# Interface edits in a nanobody designed against VSAL_I2591

The target is the UPF0231 protein VSAL_I2591 from Aliivibrio salmonicida.

Target sequence: MDYEFKKNTLDGTYHANFSMGHEAMGRWLVEDVAKDTELLAELYKQIAAVKNTQDEWKLSGKVMTLVLTDQEVIVQENALFENSEEEFEEDIHIYDDECISVCGLEDFETMLQSWEAFIRRF

Starting nanobody, numbered sequentially along the chain: EVQLVESGGGLVQAGGSLRLSCAASGFTSRIYVAGWYRQAPGKQRVVVASIDALDITKYPDSVKGRFTISRDNAKNTVYLQMNSLKPEDTAVYYCAKQSLWDRSNVHWGQGTQVTVSS

Modelled complex:
Amino acid sequence: MDYEFKKNTLDGTYHANFSMGHEAMGRWLVEDVAKDTELLAELYKQIAAVKNTQDEWKLSGKVMTLVLTDQEVIVQENALFENSEEEFEEDIHIYDDECISVCGLEDFETMLQSWEAFIRRF
Amino acid sequence: EVQLVESGGGLVQAGGSLRLSCAASGFTSRIYVAGWYRQAPGKQRVVVASIDALDITKYPDSVKGRFTISRDNAKNTVYLQMNSLKPEDTAVYYCAKQSLWDRSNVHWGQGTQVTVSS
């Protein structure tokens, strides 16, 4: 998982460019984490808490939901229950992954540290 | 080798209930999408329940409120609770799993027959 962070100095918005298959992680980071330093502190606490356990931790955000485990981190777009996906017919599709990003726990922690350092400049 | 085995099918009267189980071996990811599909004679296979890695479930209108997908990751098993069964629910039921690490691979079971008599 590769990423690059930028701030648009004209409108003050943050942008995150993630490698292919990890766009949902970038959206979660910009939209649900943003500059929330209290959330960042909680994330580091929960990352430490799940290490070497069979526990999981969930966080439902504005746009995305995060799940932490000791090995894997998932970010998934919040589903709209009324917008049922009836397109699984003909060819067998369990779920389209356009709105999902998965990475290792260590890579996730490193990414958060990079984001925190980036936003601290502004 | 990943292997999915469905069980719990059988013959039941209309209005009855069944619980299907899908036990997996060789499937090691704890972050996955799973689903139940059915195929009636002469029909195409269609989805009847899905559960994502966040435990968010989806159902077509034909079974919504009657069918419930669930899972127990400690047992590596996915379930389908089927209530208020109708003769049109008669089909072979298949489970499927897809790891989010290897999204190109969908693993299928061999199916279990469900027959609902009037």

All structures and effects on binding described here are computed predictions, not measurements.

(1) With Q98I and W101R, both in CDR3, the nanobody is predicted to bind more tightly. The starting design cannot be placed reliably on the target, whereas the mutant sets I98 against target I92 and H93, and R101 against target E72 and V102. A hydrophobic side chain beside isoleucine and a positive one beside glutamate are both plausible matches, although their effects are not separated. This mutant becomes the parent sequence.

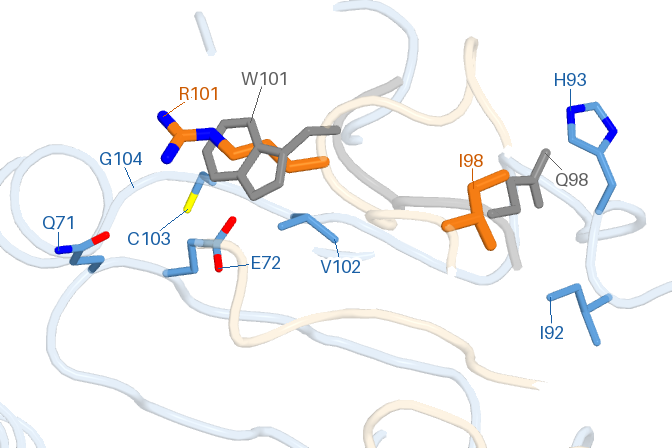
Q98I and W101R near target E72, I92, H93 and V102, with old side chains in gray, new ones in orange and target residues in blue. Each close-up shows one of several predicted models, with close polar atoms joined by dashes; the discussion ignores those that don't recur across predictions.

(2) Compared with the parent sequence, the mutant carrying I56S in CDR2 and R103Y in CDR3 ranks lower for predicted binding. Before the edits, I56 rests on target F81 and R103 forms a salt bridge with target D97; afterwards, no dependable binding arrangement emerges. Serine offers less nonpolar surface and tyrosine lacks the positive charge, so either loss could be responsible. Neither edit is kept.

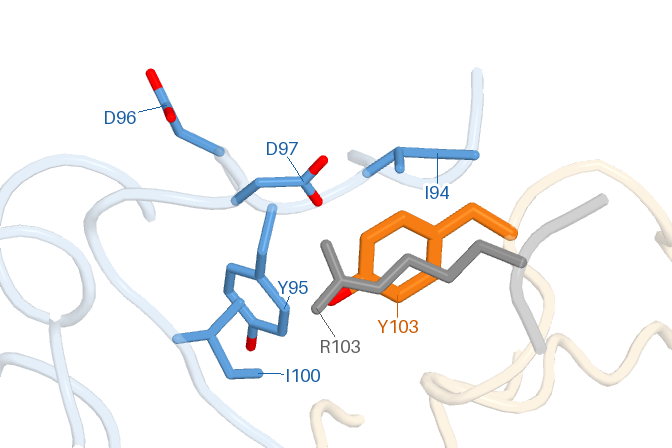
R103Y with target Y95, D96, D97 and I100.

(3) Predicted binding goes down with I98K in CDR3. I98 lies against target I92 and H93, and with lysine in its place the nanobody's position becomes uncertain. This single edit suggests that the patch suits a hydrophobic side chain better than a charged one. I98 stays.

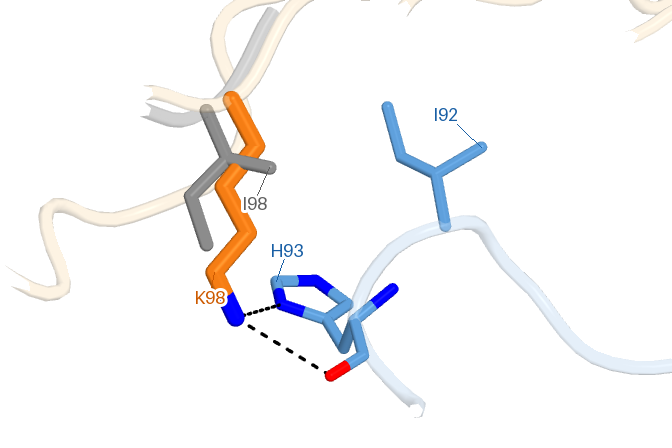
I98K beside target I92 and H93.

(4) The CDR3 pair I98L and S99A is probably a neutral change for modelled binding. L98 meets target I92 and H93 as isoleucine does, suggesting that either aliphatic shape serves. S99 only grazes target E72, so little appears to be lost when A99 makes no consistent contact. The parent sequence is retained.

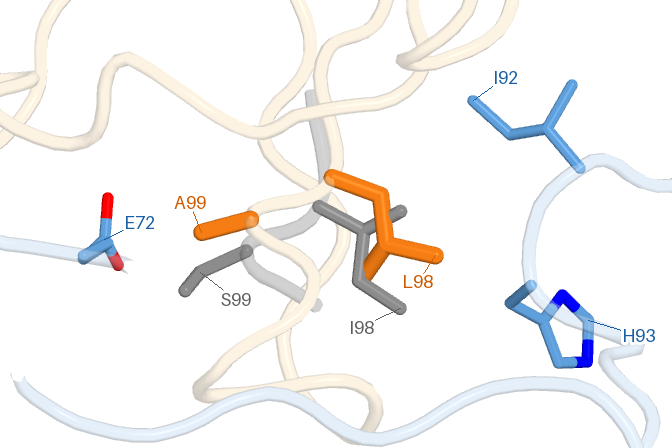
I98L and S99A with target E72, I92 and H93.

(5) With I56N in CDR2, the nanobody is expected to bind about as tightly as the parent sequence. Asparagine lies against target F81 just as isoleucine does, so this contact does not seem to require a hydrophobic side chain. The edit is not carried forward.

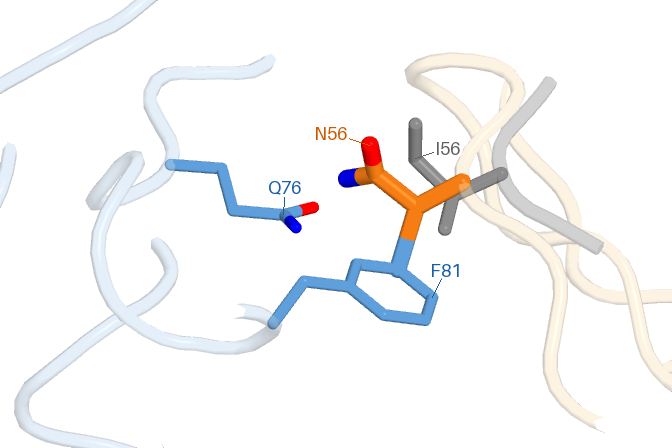
I56N near target Q76 and F81.

(6) Set against the parent sequence, the mutant with V33I in CDR1 and A53W in CDR2 ranks higher for predicted binding. Binder position 33 contacts target I92 and Y95 both before and after. A53 scarcely reaches target I74, whereas W53 spreads over target I74, Q76, Y95 and I100 and hydrogen-bonds to Q76. This broader coverage is a likely explanation, but a contribution from I33 cannot be excluded. Both edits enter the parent sequence.

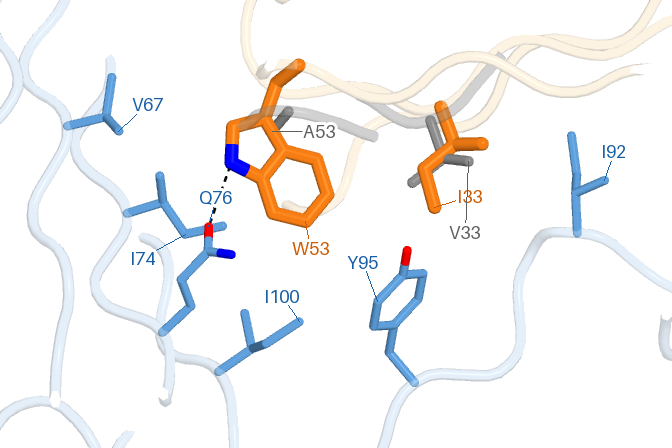
V33I and A53W with target I74, Q76, I92, Y95 and I100.

(7) Computed binding falls with I31H in CDR1 and L54N in CDR2. H31 keeps the backbone hydrogen bond to target E72 and adds another bond to that residue, but loses isoleucine's contact with target T69. N54 stays on target F81, leaves target K58 and hydrogen-bonds to target Q76. The new polar bonds may not repay the lost packing and the cost of shedding water. Both edits are dropped.

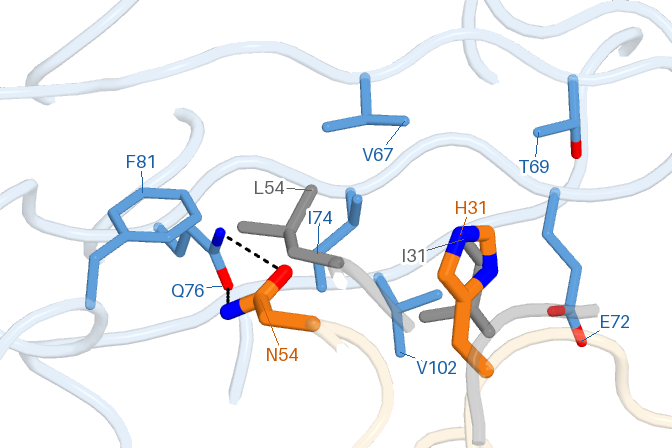
I31H and L54N among target T69, E72, I74, Q76 and F81.

(8) I33M in CDR1 together with L54E in CDR2 is predicted to give a worse binder. M33 retains the contact with target I92 but not that with Y95. Where L54 lies against target K58 and F81, E54 keeps F81, forms a salt bridge with K58 and hydrogen-bonds to target Q76. These gains do not explain the decline, which may reflect lost aromatic packing or the cost of partly burying a carboxylate. The parent sequence is unchanged.

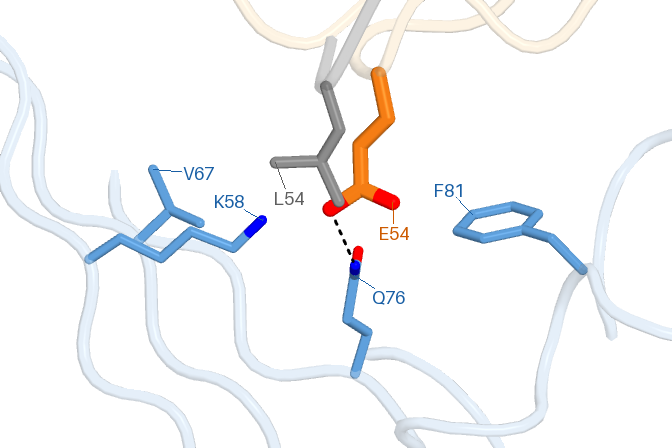
L54E with target K58, Q76 and F81.

(9) With I31G in CDR1 and W53T in CDR2, the nanobody is predicted to bind more tightly. G31 gives up side-chain packing on target T69, E72 and I74 but keeps the backbone hydrogen bond to E72. T53 covers less surface than tryptophan while still touching target I74 and hydrogen-bonding to Q76. Nearby, binder R30 gains a salt bridge with target E56 and contact with I74, and binder D52 gains a hydrogen bond to target Q76. The smaller residues may give their neighbours room to engage. Both edits are carried forward.

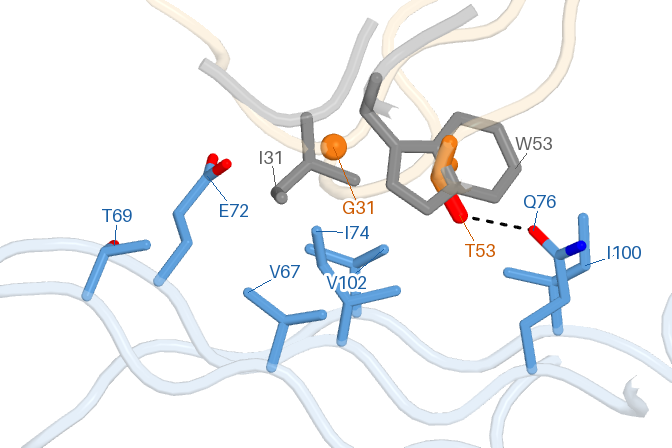
I31G and W53T near target T69, E72, I74, Q76 and I100.

(10) The mutant with I33V in CDR1 and R101W in CDR3 ranks about level with the parent sequence for predicted binding. Binder position 33 moves from target Y95 to I94. W101 replaces the salt bridge to target E72 with a hydrogen bond, keeps the packing on E72 and V102, and also reaches C103. Added surface may offset the lost charge pairing, so arginine does not appear essential here. Neither edit is adopted.

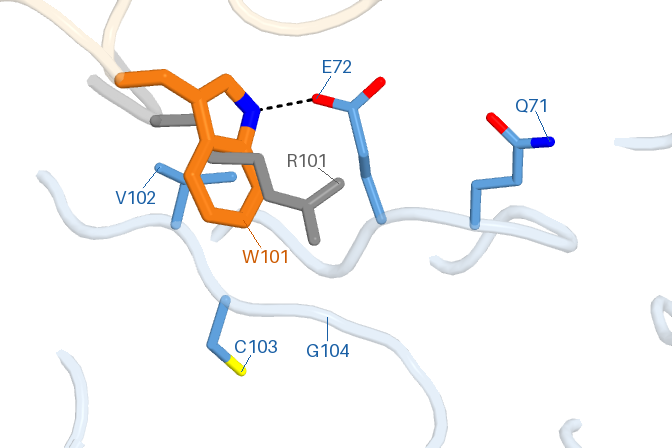
R101W beside target E72, V102 and C103.

(11) Predicted binding drops sharply with G31I in CDR1 and T53A in CDR2. I31 adds packing on target E72, I74 and V102, while A53 loses the hydrogen bond to target Q76 and only brushes V67 and I74. The nanobody shifts, its R30 losing target E56 and I74, and its D52 losing the bond to target Q76. Isoleucine may crowd R30 away from its site, although the lost threonine hydroxyl could also matter. The parent sequence stands.

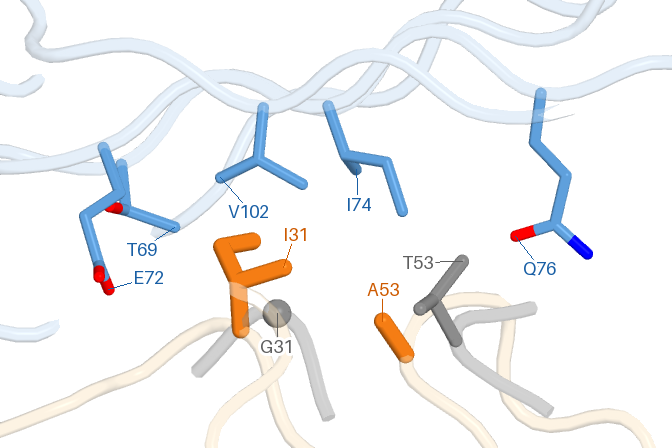
G31I and T53A with target E72, I74, Q76 and V102.

(12) The CDR1 pair G31I and I33V is expected to make a far worse binder. I31 adds contacts with target T69, E72 and I74, and V33 touches target I92 as well as Y95. The nanobody again moves, and its R30 again loses target E56 and I74, this time with binder T53 intact. Because I33V is tolerated alongside R101W in mutant 10, bulk at position 31 is the likelier cause, though it is not tested alone. Both edits are discarded.

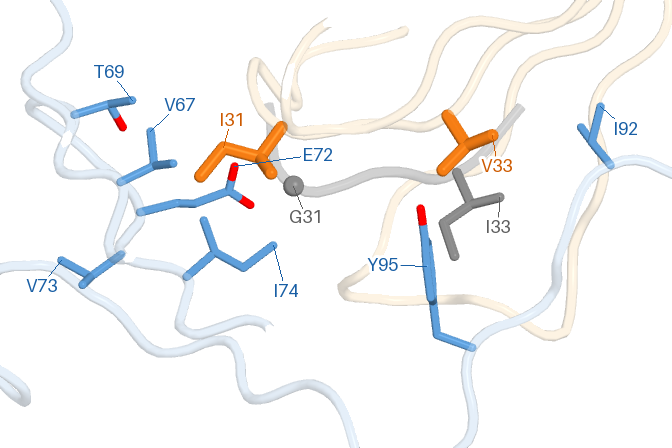
G31I and I33V with target T69, E72, I74, I92 and Y95.

(13) With K97W in CDR3, the nanobody is predicted to bind slightly more loosely. Neither lysine nor tryptophan makes a lasting contact with the target. Some contacts rearrange elsewhere, but they do not clearly explain the small decline. K97 remains.

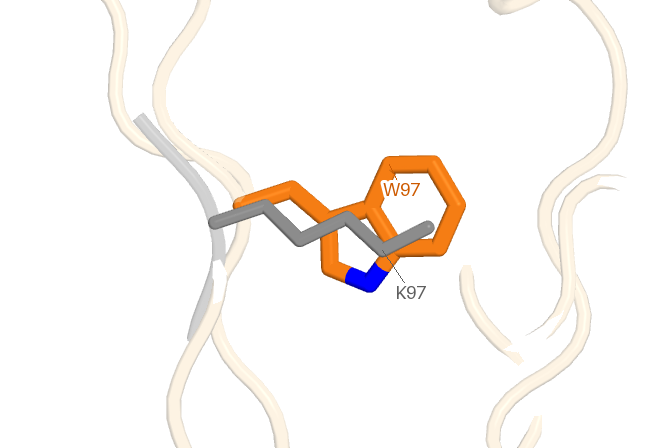
K97W, with no target residue close enough to be drawn.

(14) Relative to the parent sequence, the mutant with R30K in CDR1 and T53A in CDR2 ranks far lower for predicted binding. R30 pairs with target E56, lies on I74 and makes a backbone hydrogen bond to E72, while binder T53 engages target I74 and Q76. The mutant can no longer be placed with confidence. Lysine preserves the charge, so the loss may stem from arginine's reach and hydrogen-bonding geometry, threonine's contacts, or both. Neither edit is kept.

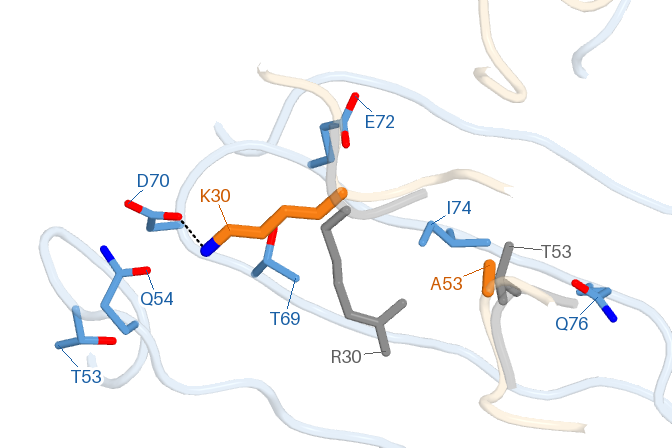
Binder edits R30K and T53A near target Q54, T69, E72, I74 and Q76.

(15) Modelled binding goes up with L100F in CDR3. Leucine touches target Y95, I100 and V102, whereas phenylalanine rests on I100 and V102 only. Binder T53 also gains contact with target I100, and binder I98 with target I92. The ring may fit this aliphatic patch more closely and help seat the surrounding residues. F100 joins the parent sequence.

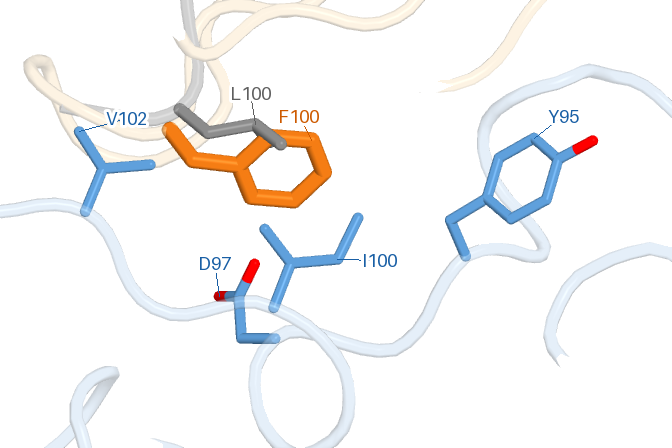
L100F with target Y95, D97, I100 and V102.

(16) S29H in CDR1 combined with D52L in CDR2 is predicted to give a far worse binder. H29 preserves serine's hydrogen bond to target E72 and adds packing there. L52 loses aspartate's hydrogen bond to target Q76 and its packing on Q76 and F81, touching target Y95 instead. Leucine's inability to form that bond is a plausible cause, although the edits are not separated. The parent sequence is retained.

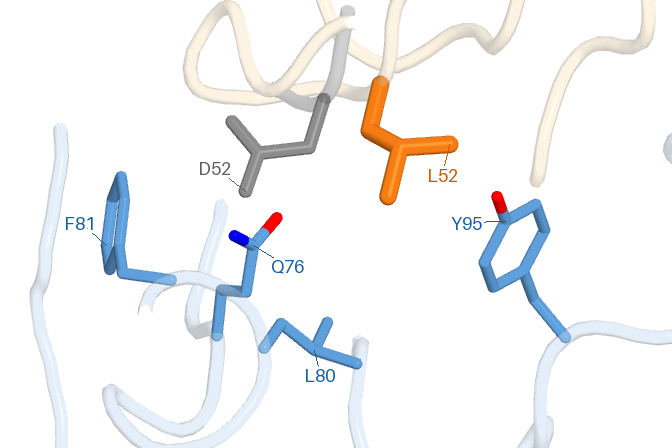
D52L with target Q76, L80, F81 and Y95.

The best design overall is mutant 15, which differs from the start by I31G, V33I, A53T, Q98I, L100F and W101R. Its predicted binding is far better than that of the starting design, and its interface is modelled with moderate confidence.

Final sequence: EVQLVESGGGLVQAGGSLRLSCAASGFTSRGYIAGWYRQAPGKQRVVVASIDTLDITKYPDSVKGRFTISRDNAKNTVYLQMNSLKPEDTAVYYCAKISFRDRSNVHWGQGTQVTVSS

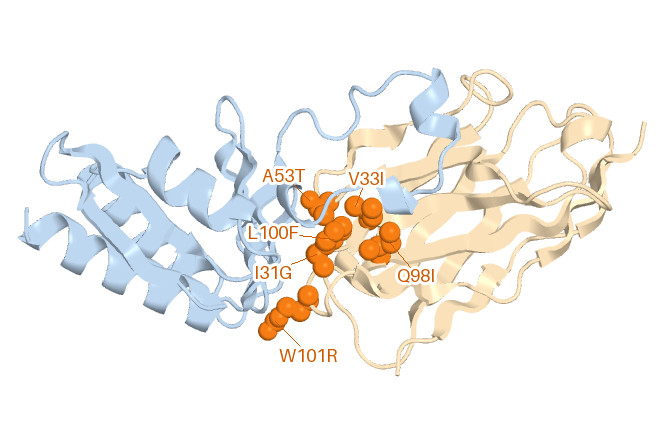
The final complex, with the target in pale blue, the binder in pale orange and side chains that differ from the start as orange spheres.

The predictions favor a binder whose CDR1 and CDR2 make close polar contacts with target E56, E72 and Q76, around the hydrophobic I74. The preferred combination is arginine at binder position 30 for the salt bridge to target E56, glycine at 31, apparently to leave it room, and aspartate at 52 with threonine at 53 to hydrogen-bond to target Q76. Every large predicted loss involves at least one of these positions, though always within a pair of edits.

In CDR3, the predictions favor an aliphatic residue at 98 against target I92 and H93, and phenylalanine at 100 against target I100 and V102. Binder position 101 appears to accept arginine or tryptophan beside target E72, position 33 isoleucine or valine, and position 56 isoleucine or asparagine. The unedited framework residues Y37, V47 and P60 extend the interface over target F88, D91 and I92.

The predictions disfavor lysine at binder position 98 and, on the evidence of paired edits, polar replacements for L54 and the combined loss of I56 and R103. Above all, they argue against restoring bulk at 31 or removing the hydrogen-bonding side chains at 52 and 53, even when the mutant gains packing in return.